An isoleucine on one helix of the target, a TNase-like domain-containing protein from a viral metagenome, is the hydrophobic center of the site where the starting nanobody is modelled to sit. All structures and binding outcomes below are computational predictions, and none has been measured. Numbering is sequential along each chain and follows no antibody scheme.

Target: MYLLYFCFSIFVAEVLCRPRYFRPPKYLDTIKYDDCARFIPEIRYAKVVKVYDGDTITVACKYPIRGKQLYRFSVRLAGIDAPELNSNNSNERIHANVSRTNLQGLIFNETVSLENVRIEKYGRLLADVYFHDLHVNAWLLDNEYAIPYYGGKKQKIDYE

Starting nanobody: QVQLQESGGGLVQAGGSLRLSCAASGSISSIGATGWYRQAPGKEREFVAAIFRFGDTDYADSVKGRFTISRDNAKNTVYLQMNSLKPEDTAVYYCAVFKPYLSFYQYWGQGTQVTVSS

Computed backbone of the complex, before any changes:
């Protein structure tokens, strides 16, 4: 009776008091904010696998550069703002779809290069996108599929 | 310059169907959007439906599920199939072609009358 009671007490204490599967690496204990660089993935060439709207695409490539795994990356085109696909204004939705479908016609399923890659405030990549020698961001502006935007307050457009 | 000609309007009872056609004099397959607006007496012209370069579509909430826009590129023609018609669908229906929004300009047809009787 004493031996069985003693064994039961030890076993219960070990099972109930010990998180057996939580053993994080100790180097995490010493991390400080100022010791960390901002992560910006090194991506040069990628395939456009989705055009979400007139200023946002999804690209795919192997990552890191010599890695074997394919990854998708959401990319916001720098310096532009396209009309909103989900606007309550039907004319804005028409223009949003014109922008999206023309961008899709240019680059969907094509290889592009990314330049000046950074992270924007929502965690997407922010980049200049090139199709061959064509600066796609500028092409959208030149064809009036988008307007200039560099952060801050968005311009209000009267969709008539 | 694109010229647009609507046809297929008429008088129909509630719950009925009509098919509108919009024939264009120039190519519409490479143009940004082609679609339909309508205007009832005493009201502003309102969006109905649009079809885009690669066949994507958009509809006003009031017609979604009842109306279907389609395009025949060989005939340079856009169609609006209108089913389950209601008296509030009574209007003049206009075909339109849309260009990019900052150099925005539209070409409009003459309109075709649709009258839905109760």
């Amino acid at each position: 009776m004493y031996l069985l009671y003693f064994c039961f007490s030890i076993f219960v204490a070990e099972v109930l008091c010990r998180p057996r599967y939580f053993r994080p690496p100790k180097y995490l204990d010493t991390i400080k904010y100022d010791d960390c660089a901002r992560f910006i993935p090194e991506i040069r060439y990628a395939k456009v696998v989705k055009v979400y709207d007139g200023d946002t695409i999804t690209v795919a490539c192997k990552y890191p550069i010599r890695g074997k795994q394919l990854y998708r990356f959401s990319v916001r085109l720098a310096g532009i703002d396209a009309p909103e696909l989900n606007s309550n204004n039907s004319n804005e939705r028409i223009h949003a779809n014109v922008s999206r479908t023309n961008l899709q016609g240019l680059i969907f399923n094509e290889t592009v290069s990314l330049e000046n890659v950074r992270i924007e405030k929502y965690g997407r990549l922010l980049a200049d996108v090139y199709f061959h020698d064509l600066h796609v961001n500028a092409w959208l502006l030149d064809n009036e599929y988008a307007i200039p935007y560099y952060g801050g307050k968005k311009q209000k457009i009267d969709y008539e | 310059q694109v010229q647009l000609q609507e046809s297929g309007g008429g008088l129909v009872q509630a719950g009925g169907s009509l098919r509108l056609s919009c024939a264009a004099s120039g190519s519409i397959s490479s143009i940004g959007a082609t679609g339909w607006y309508r205007q009832a007496p005493g009201k502003e012209r309102e969006f109905v439906a649009a079809i885009f370069r690669f066949g994507d579509t958009d509809y006003a909430d009031s017609v979604k599920g009842r109306f279907t826009i389609s395009r025949d590129n060989a005939k340079n023609t856009v169609y609006l199939q209108m089913n389950s018609l209601k008296p509030e669908d009574t209007a003049v229906y206009y075909c339109a072609v849309f260009k990019p929004y900052l150099s925005f300009y539209q070409y409009w047809g003459q309109g075709t009358q649709v009258t839905v009787s109760s």

The isoleucine, target I94, initially lies against binder Y37 and F47 of the framework, F52 of CDR2 and F98 of CDR3. Binder D56 and D58 form salt bridges with target R100 and R93, respectively, while binder P100 and Y101 rest on target Y145. Each step applies substitutions to the incumbent, the best design so far, and is compared with it.

Introducing G32E/F98W is predicted to raise binding. In CDR1, a glycine that only grazes the target becomes a glutamate that lies against target V98 and Y145 and hydrogen bonds to target N102 and Y145. In CDR3, tryptophan keeps the contact with target I94 and adds a hydrogen bond to target N91, which its ring NH can donate. Either substitution may contribute, and both enter the incumbent.

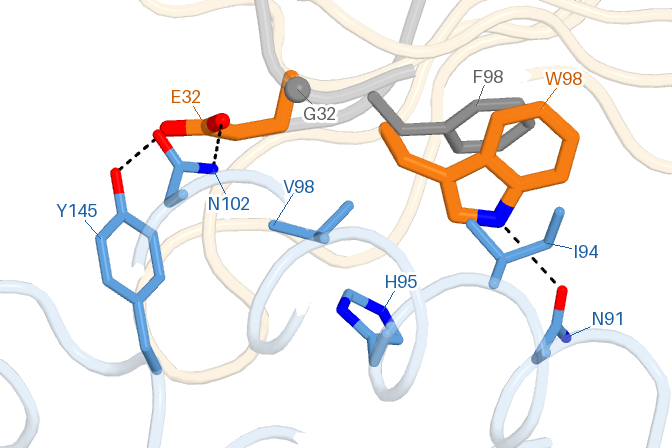
G32E/F98W near target N91, I94, V98, N102 and Y145, with old side chains gray, new ones orange and target residues blue. In every panel, a dashed line is a polar contact in that particular model; a bond that most other predictions lack is treated as absent in the text.

Should the binder carry P100G/Y101F/S103T in CDR3, its affinity is expected to fall. Binder positions 100 and 103 lose contact with target E144, including the serine's hydrogen bonds. F101 still touches target P83 and H95 but trades target I147 and I157 for E144 and Y145. Glycine may loosen the loop, and binder W98 also loses its hydrogen bond. The incumbent stays.

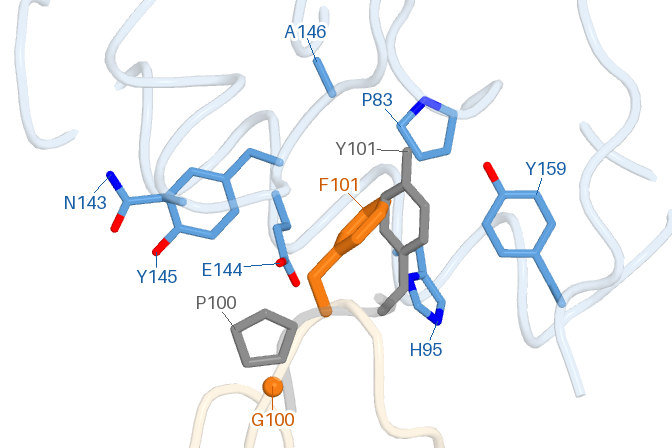
Y101F and P100G near target P83, H95, E144 and Y145.

With Y101S/S103A, modelled binding drops. Both smaller side chains merely brush target E144, giving up the tyrosine's packing and the serine's hydrogen bonds. The bonds from binder Y37 to target S90 and binder W98 to target N91 also disappear, so the cost may extend beyond the substituted positions. Neither substitution is kept.

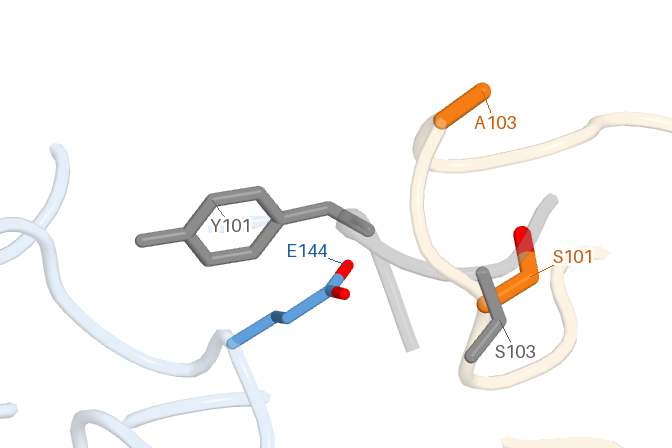
Y101S/S103A near target E144, with the old binder laid onto the new pose.

The predicted effect of F54I/S103N on affinity is strongly detrimental. In the incumbent, binder F54 of CDR2 covers target T101 and N102, and binder S103 bonds to target E144. The variant cannot be placed reliably on the target, so no new contacts explain the result, and it is discarded.

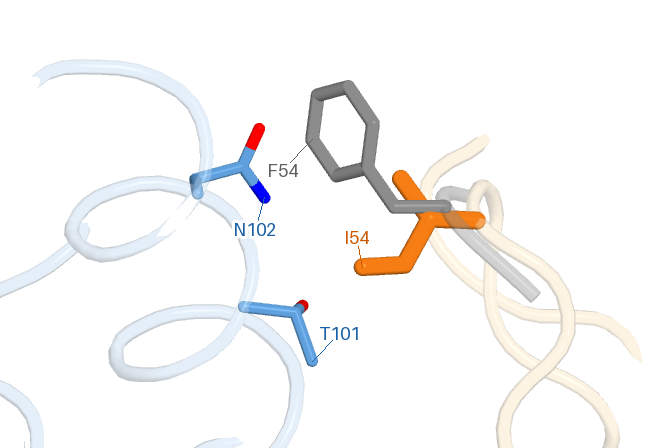
F54I near target T101 and N102.

Introducing A33Y/L102Y is expected to lower binding sharply. Binder A33 of CDR1 sits just within reach of target I94 and V98, and binder L102 leans on target E144. A tyrosine may be too bulky at either position, but the variant's placement is too uncertain to tell. The incumbent is unchanged.

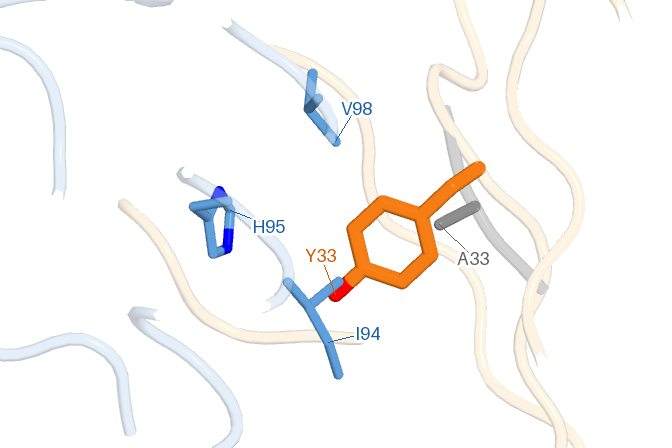
A33Y near target I94, H95 and V98.

Should the binder carry E32D/S103A, its computed affinity falls. The shorter aspartate still touches target V98 but no longer bonds to target N102 or Y145. Alanine retains the backbone hydrogen bond to target E144 but has no hydroxyl for the side-chain bond. Binder Y37 and W98 lose hydrogen bonds too, suggesting a generally weaker polar network, and the pair is dropped.

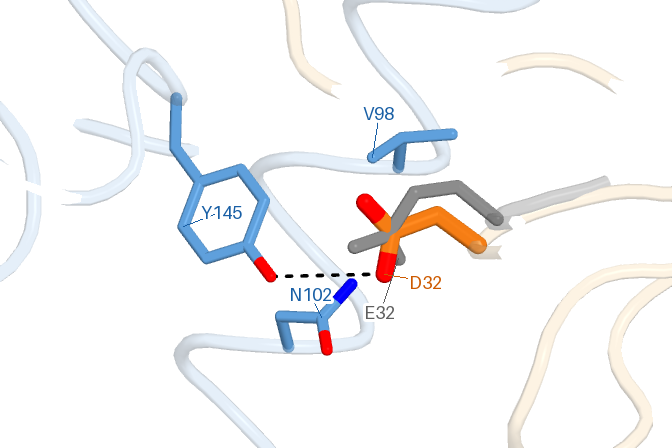
E32D near target V98, N102 and Y145.

With F54L/S103T, modelled binding holds about steady. Leucine stays against target N102 but leaves T101, and threonine only grazes target E144. The hydrogen bonds of binder S103 thus appear dispensable in this setting. The incumbent remains.

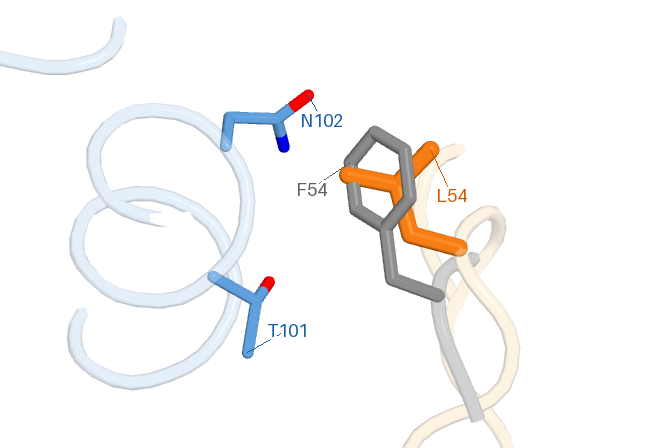
F54L near target T101 and N102.

For P100A/Y101N/Y105I, little effect on affinity is expected. Binder position 100 leaves target E144, position 105 leaves target H95 and Y159, and N101 replaces the tyrosine's broad packing with a slight touch on target N143. Binder F104 newly meets target H95 and may compensate, or these CDR3 contacts may simply contribute little. Nothing is carried forward.

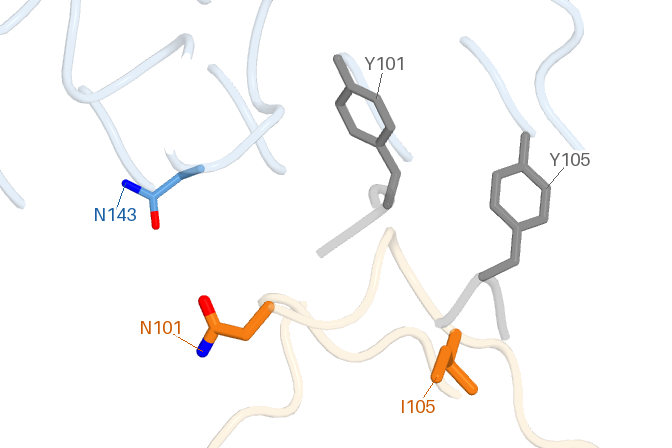
Y101N and Y105I near target N143, with the old binder laid onto the new pose.

Introducing Y101P/Q106R is predicted to raise binding. Binder Q106 hardly reaches target N91, whereas the longer arginine lies against it and forms a hydrogen bond. Proline abandons the tyrosine's packing and only skims target E144, but may stiffen CDR3. The binder shifts on the target, and binder Y37 releases target N91. The two contributions cannot be separated, and this variant becomes the incumbent.

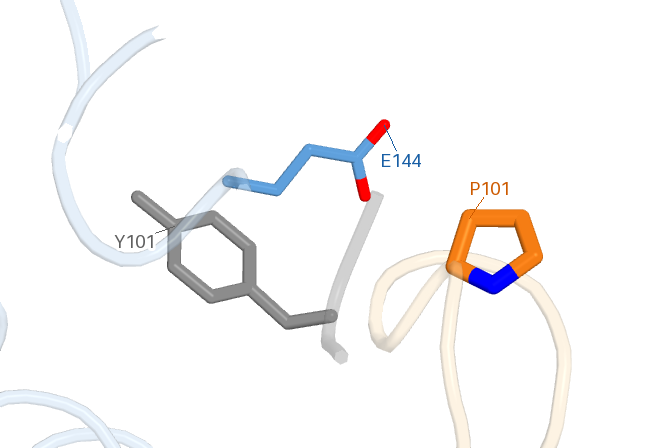
Y101P near target E144, with the old binder laid onto the new pose.

Should the binder carry W98F/P101I/Y105I, its affinity is expected to fall. Phenylalanine still covers target I94 but has no donor for target N91, and binder Y37 moves from target S90 to N91. Positions 101 and 105 make little or no contact before or after. Losing the tryptophan's bond or the proline's rigidity could explain the decline, which comes despite a regained salt bridge from binder D56 to target R100. The incumbent stays.

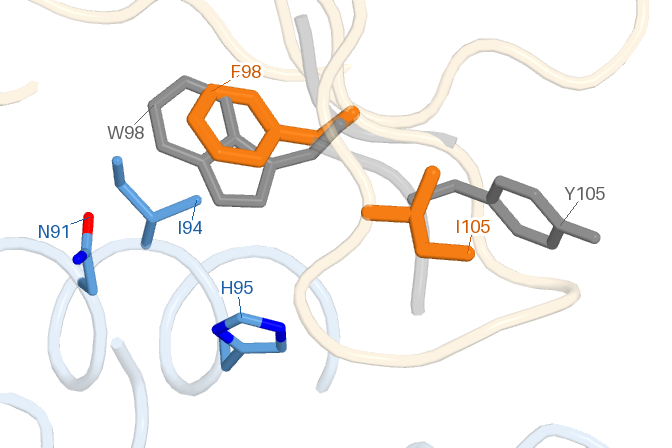
W98F and Y105I near target N91, I94 and H95.

With R53S/F54Q/D58E in CDR2, modelled binding drops. Serine loses the arginine's hydrogen bond to target N102, and glutamine touches target T101 but no longer N102. Glutamate preserves the salt bridge to target R93, so the withdrawal of CDR2 from target N102 is the likelier cause. The set is not retained.

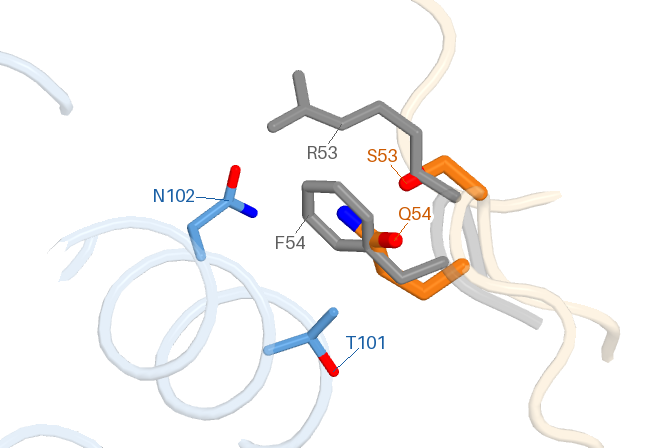
F54Q and R53S near target T101 and N102.

The predicted effect of F52L/F54L on affinity is detrimental. Binder L52 keeps target N97 and V98 but exchanges I94 for T101, while binder L54 loses target N102. Binder A50 reaches target I94, and binder R106 loses its bond to target N91. Since F54L was tolerated in an earlier pairing, suspicion falls mainly on the loss of the flat ring at position 52. The incumbent holds.

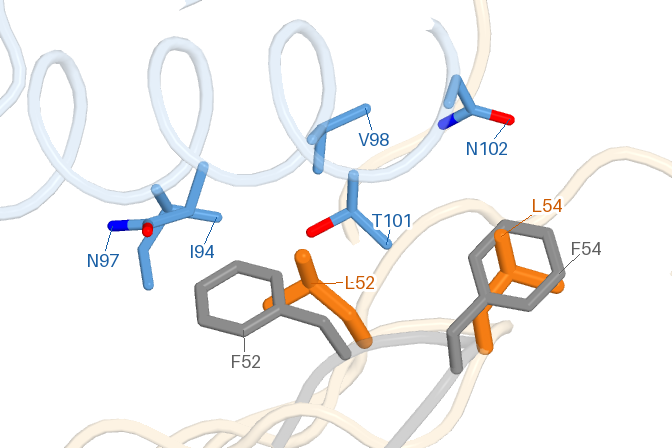
F52L/F54L near target I94, N97, V98, T101 and N102.

Introducing F52T/W98M/L102Y is expected to lower binding sharply. Threonine retains target N97 but leaves I94 and V98, and methionine touches target I94 without bonding to N91. The binder shifts, with its Y102 spread across target P83, E144 to I147, I157 and Y159 and a backbone hydrogen bond to E144. This broad new contact apparently cannot offset the loss of aromatic rings on the helix, and may itself displace the binder. The variant is discarded.

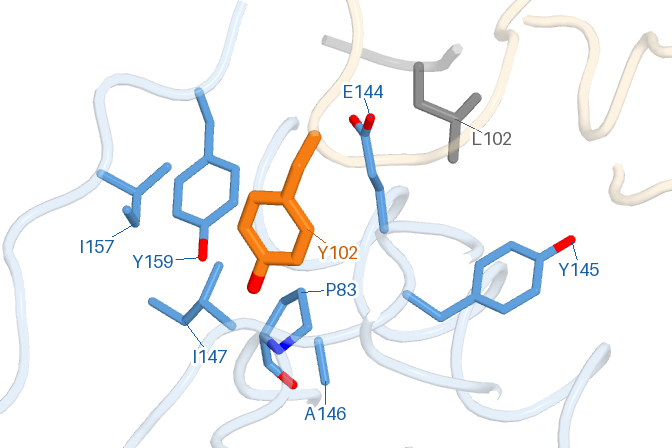
L102Y near target P83, E144, Y145, I147, I157 and Y159, with the old binder laid onto the new pose.

Should the binder carry R53S/R106Y, its computed affinity falls steeply. Serine only brushes target T101, and tyrosine makes no lasting contact. The arginines' hydrogen bonds to target N102 and N91 both vanish, and binder F54 also leaves N102, which plausibly loosens both ends of the helical patch. Both arginines stay in the incumbent.

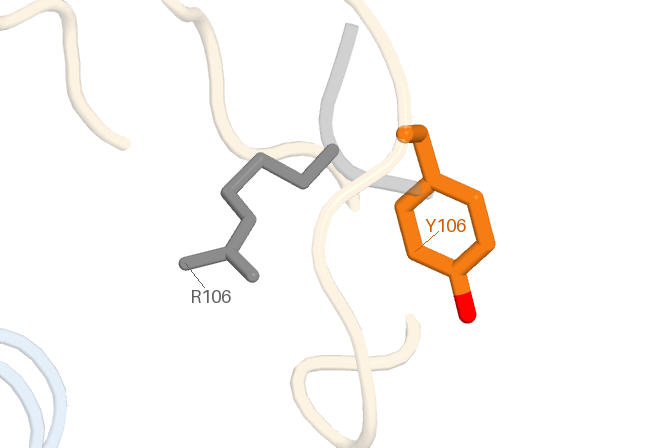
R106Y, with the old binder laid onto the new pose and no target residue close enough to be drawn.

With E32D/R53V/F54I, modelled binding holds roughly steady. Here aspartate does bond to target N102 and Y145, so the shorter acid can serve. Valine replaces the arginine's hydrogen bond with packing on target T101 and N102, and isoleucine lies on target T101 and Q104. The new packing may offset the lost bonds, including that of binder W98 to target N91. The incumbent is retained.

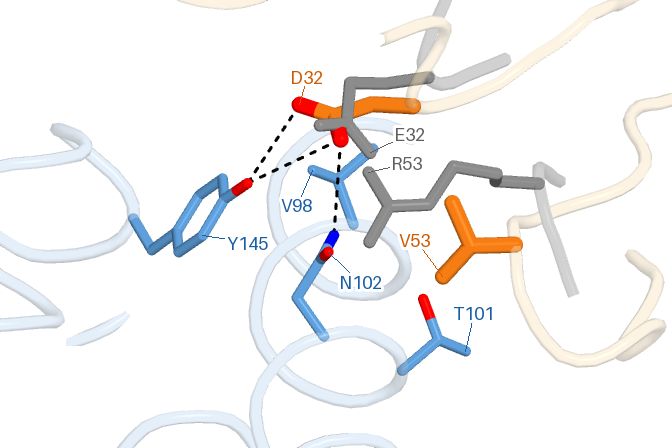
E32D and R53V near target V98, T101, N102 and Y145.

The predicted effect of F54W/D56E/F104L on affinity is beneficial. Tryptophan preserves the packing on target T101 and N102 and adds a hydrogen bond to N102. Binder D56 touches only target T101 in the incumbent, whereas the longer glutamate also forms a salt bridge with target R100. Position 104 has no lasting contact in either form. The CDR2 changes are the likelier contributors, though neither is isolated, and all three are kept.

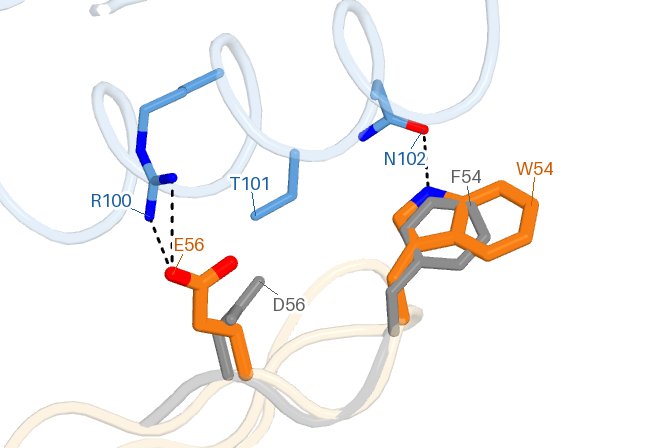
F54W and D56E near target R100, T101 and N102.

This variant is the best overall and carries G32E/F54W/D56E/F98W/Y101P/F104L/Q106R. It is predicted to bind far better than the starting nanobody, with moderate confidence in the modelled interface.

Final nanobody: QVQLQESGGGLVQAGGSLRLSCAASGSISSIEATGWYRQAPGKEREFVAAIFRWGETDYADSVKGRFTISRDNAKNTVYLQMNSLKPEDTAVYYCAVWKPPLSLYRYWGQGTQVTVSS

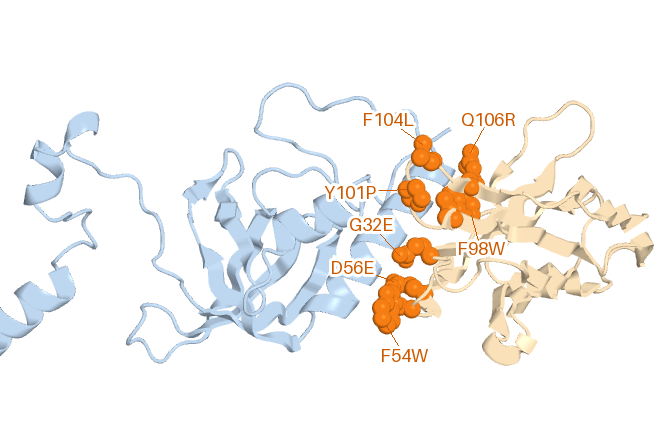
The whole final complex, with the target pale blue, the binder pale orange and side chains that differ from the start as orange spheres.

The predictions favor a binder that covers target I94 and V98 with aromatic rings, here binder F52 and W98, and engages the asparagines on either side. Target N91 suits long hydrogen-bond donors such as binder W98 and R106. Target N102 suits an acid at binder position 32, which also reaches target Y145, together with side chains at 53 and 54 large enough to bond or pack, arginine and tryptophan in the best design. Acids at binder 56 and 58 complement target R100 and R93, and framework Y37 and F47 rest on target S90.

Binder L102 and S103 hold the loop at target E144, but extensive CDR3 packing appears unnecessary, and proline at binder 101 is compatible with improved predicted binding. Although each was tested only in combination, the predictions argue against smaller side chains at binder 52 or 98, serine at 53, and tyrosine at 33, 102 or 106.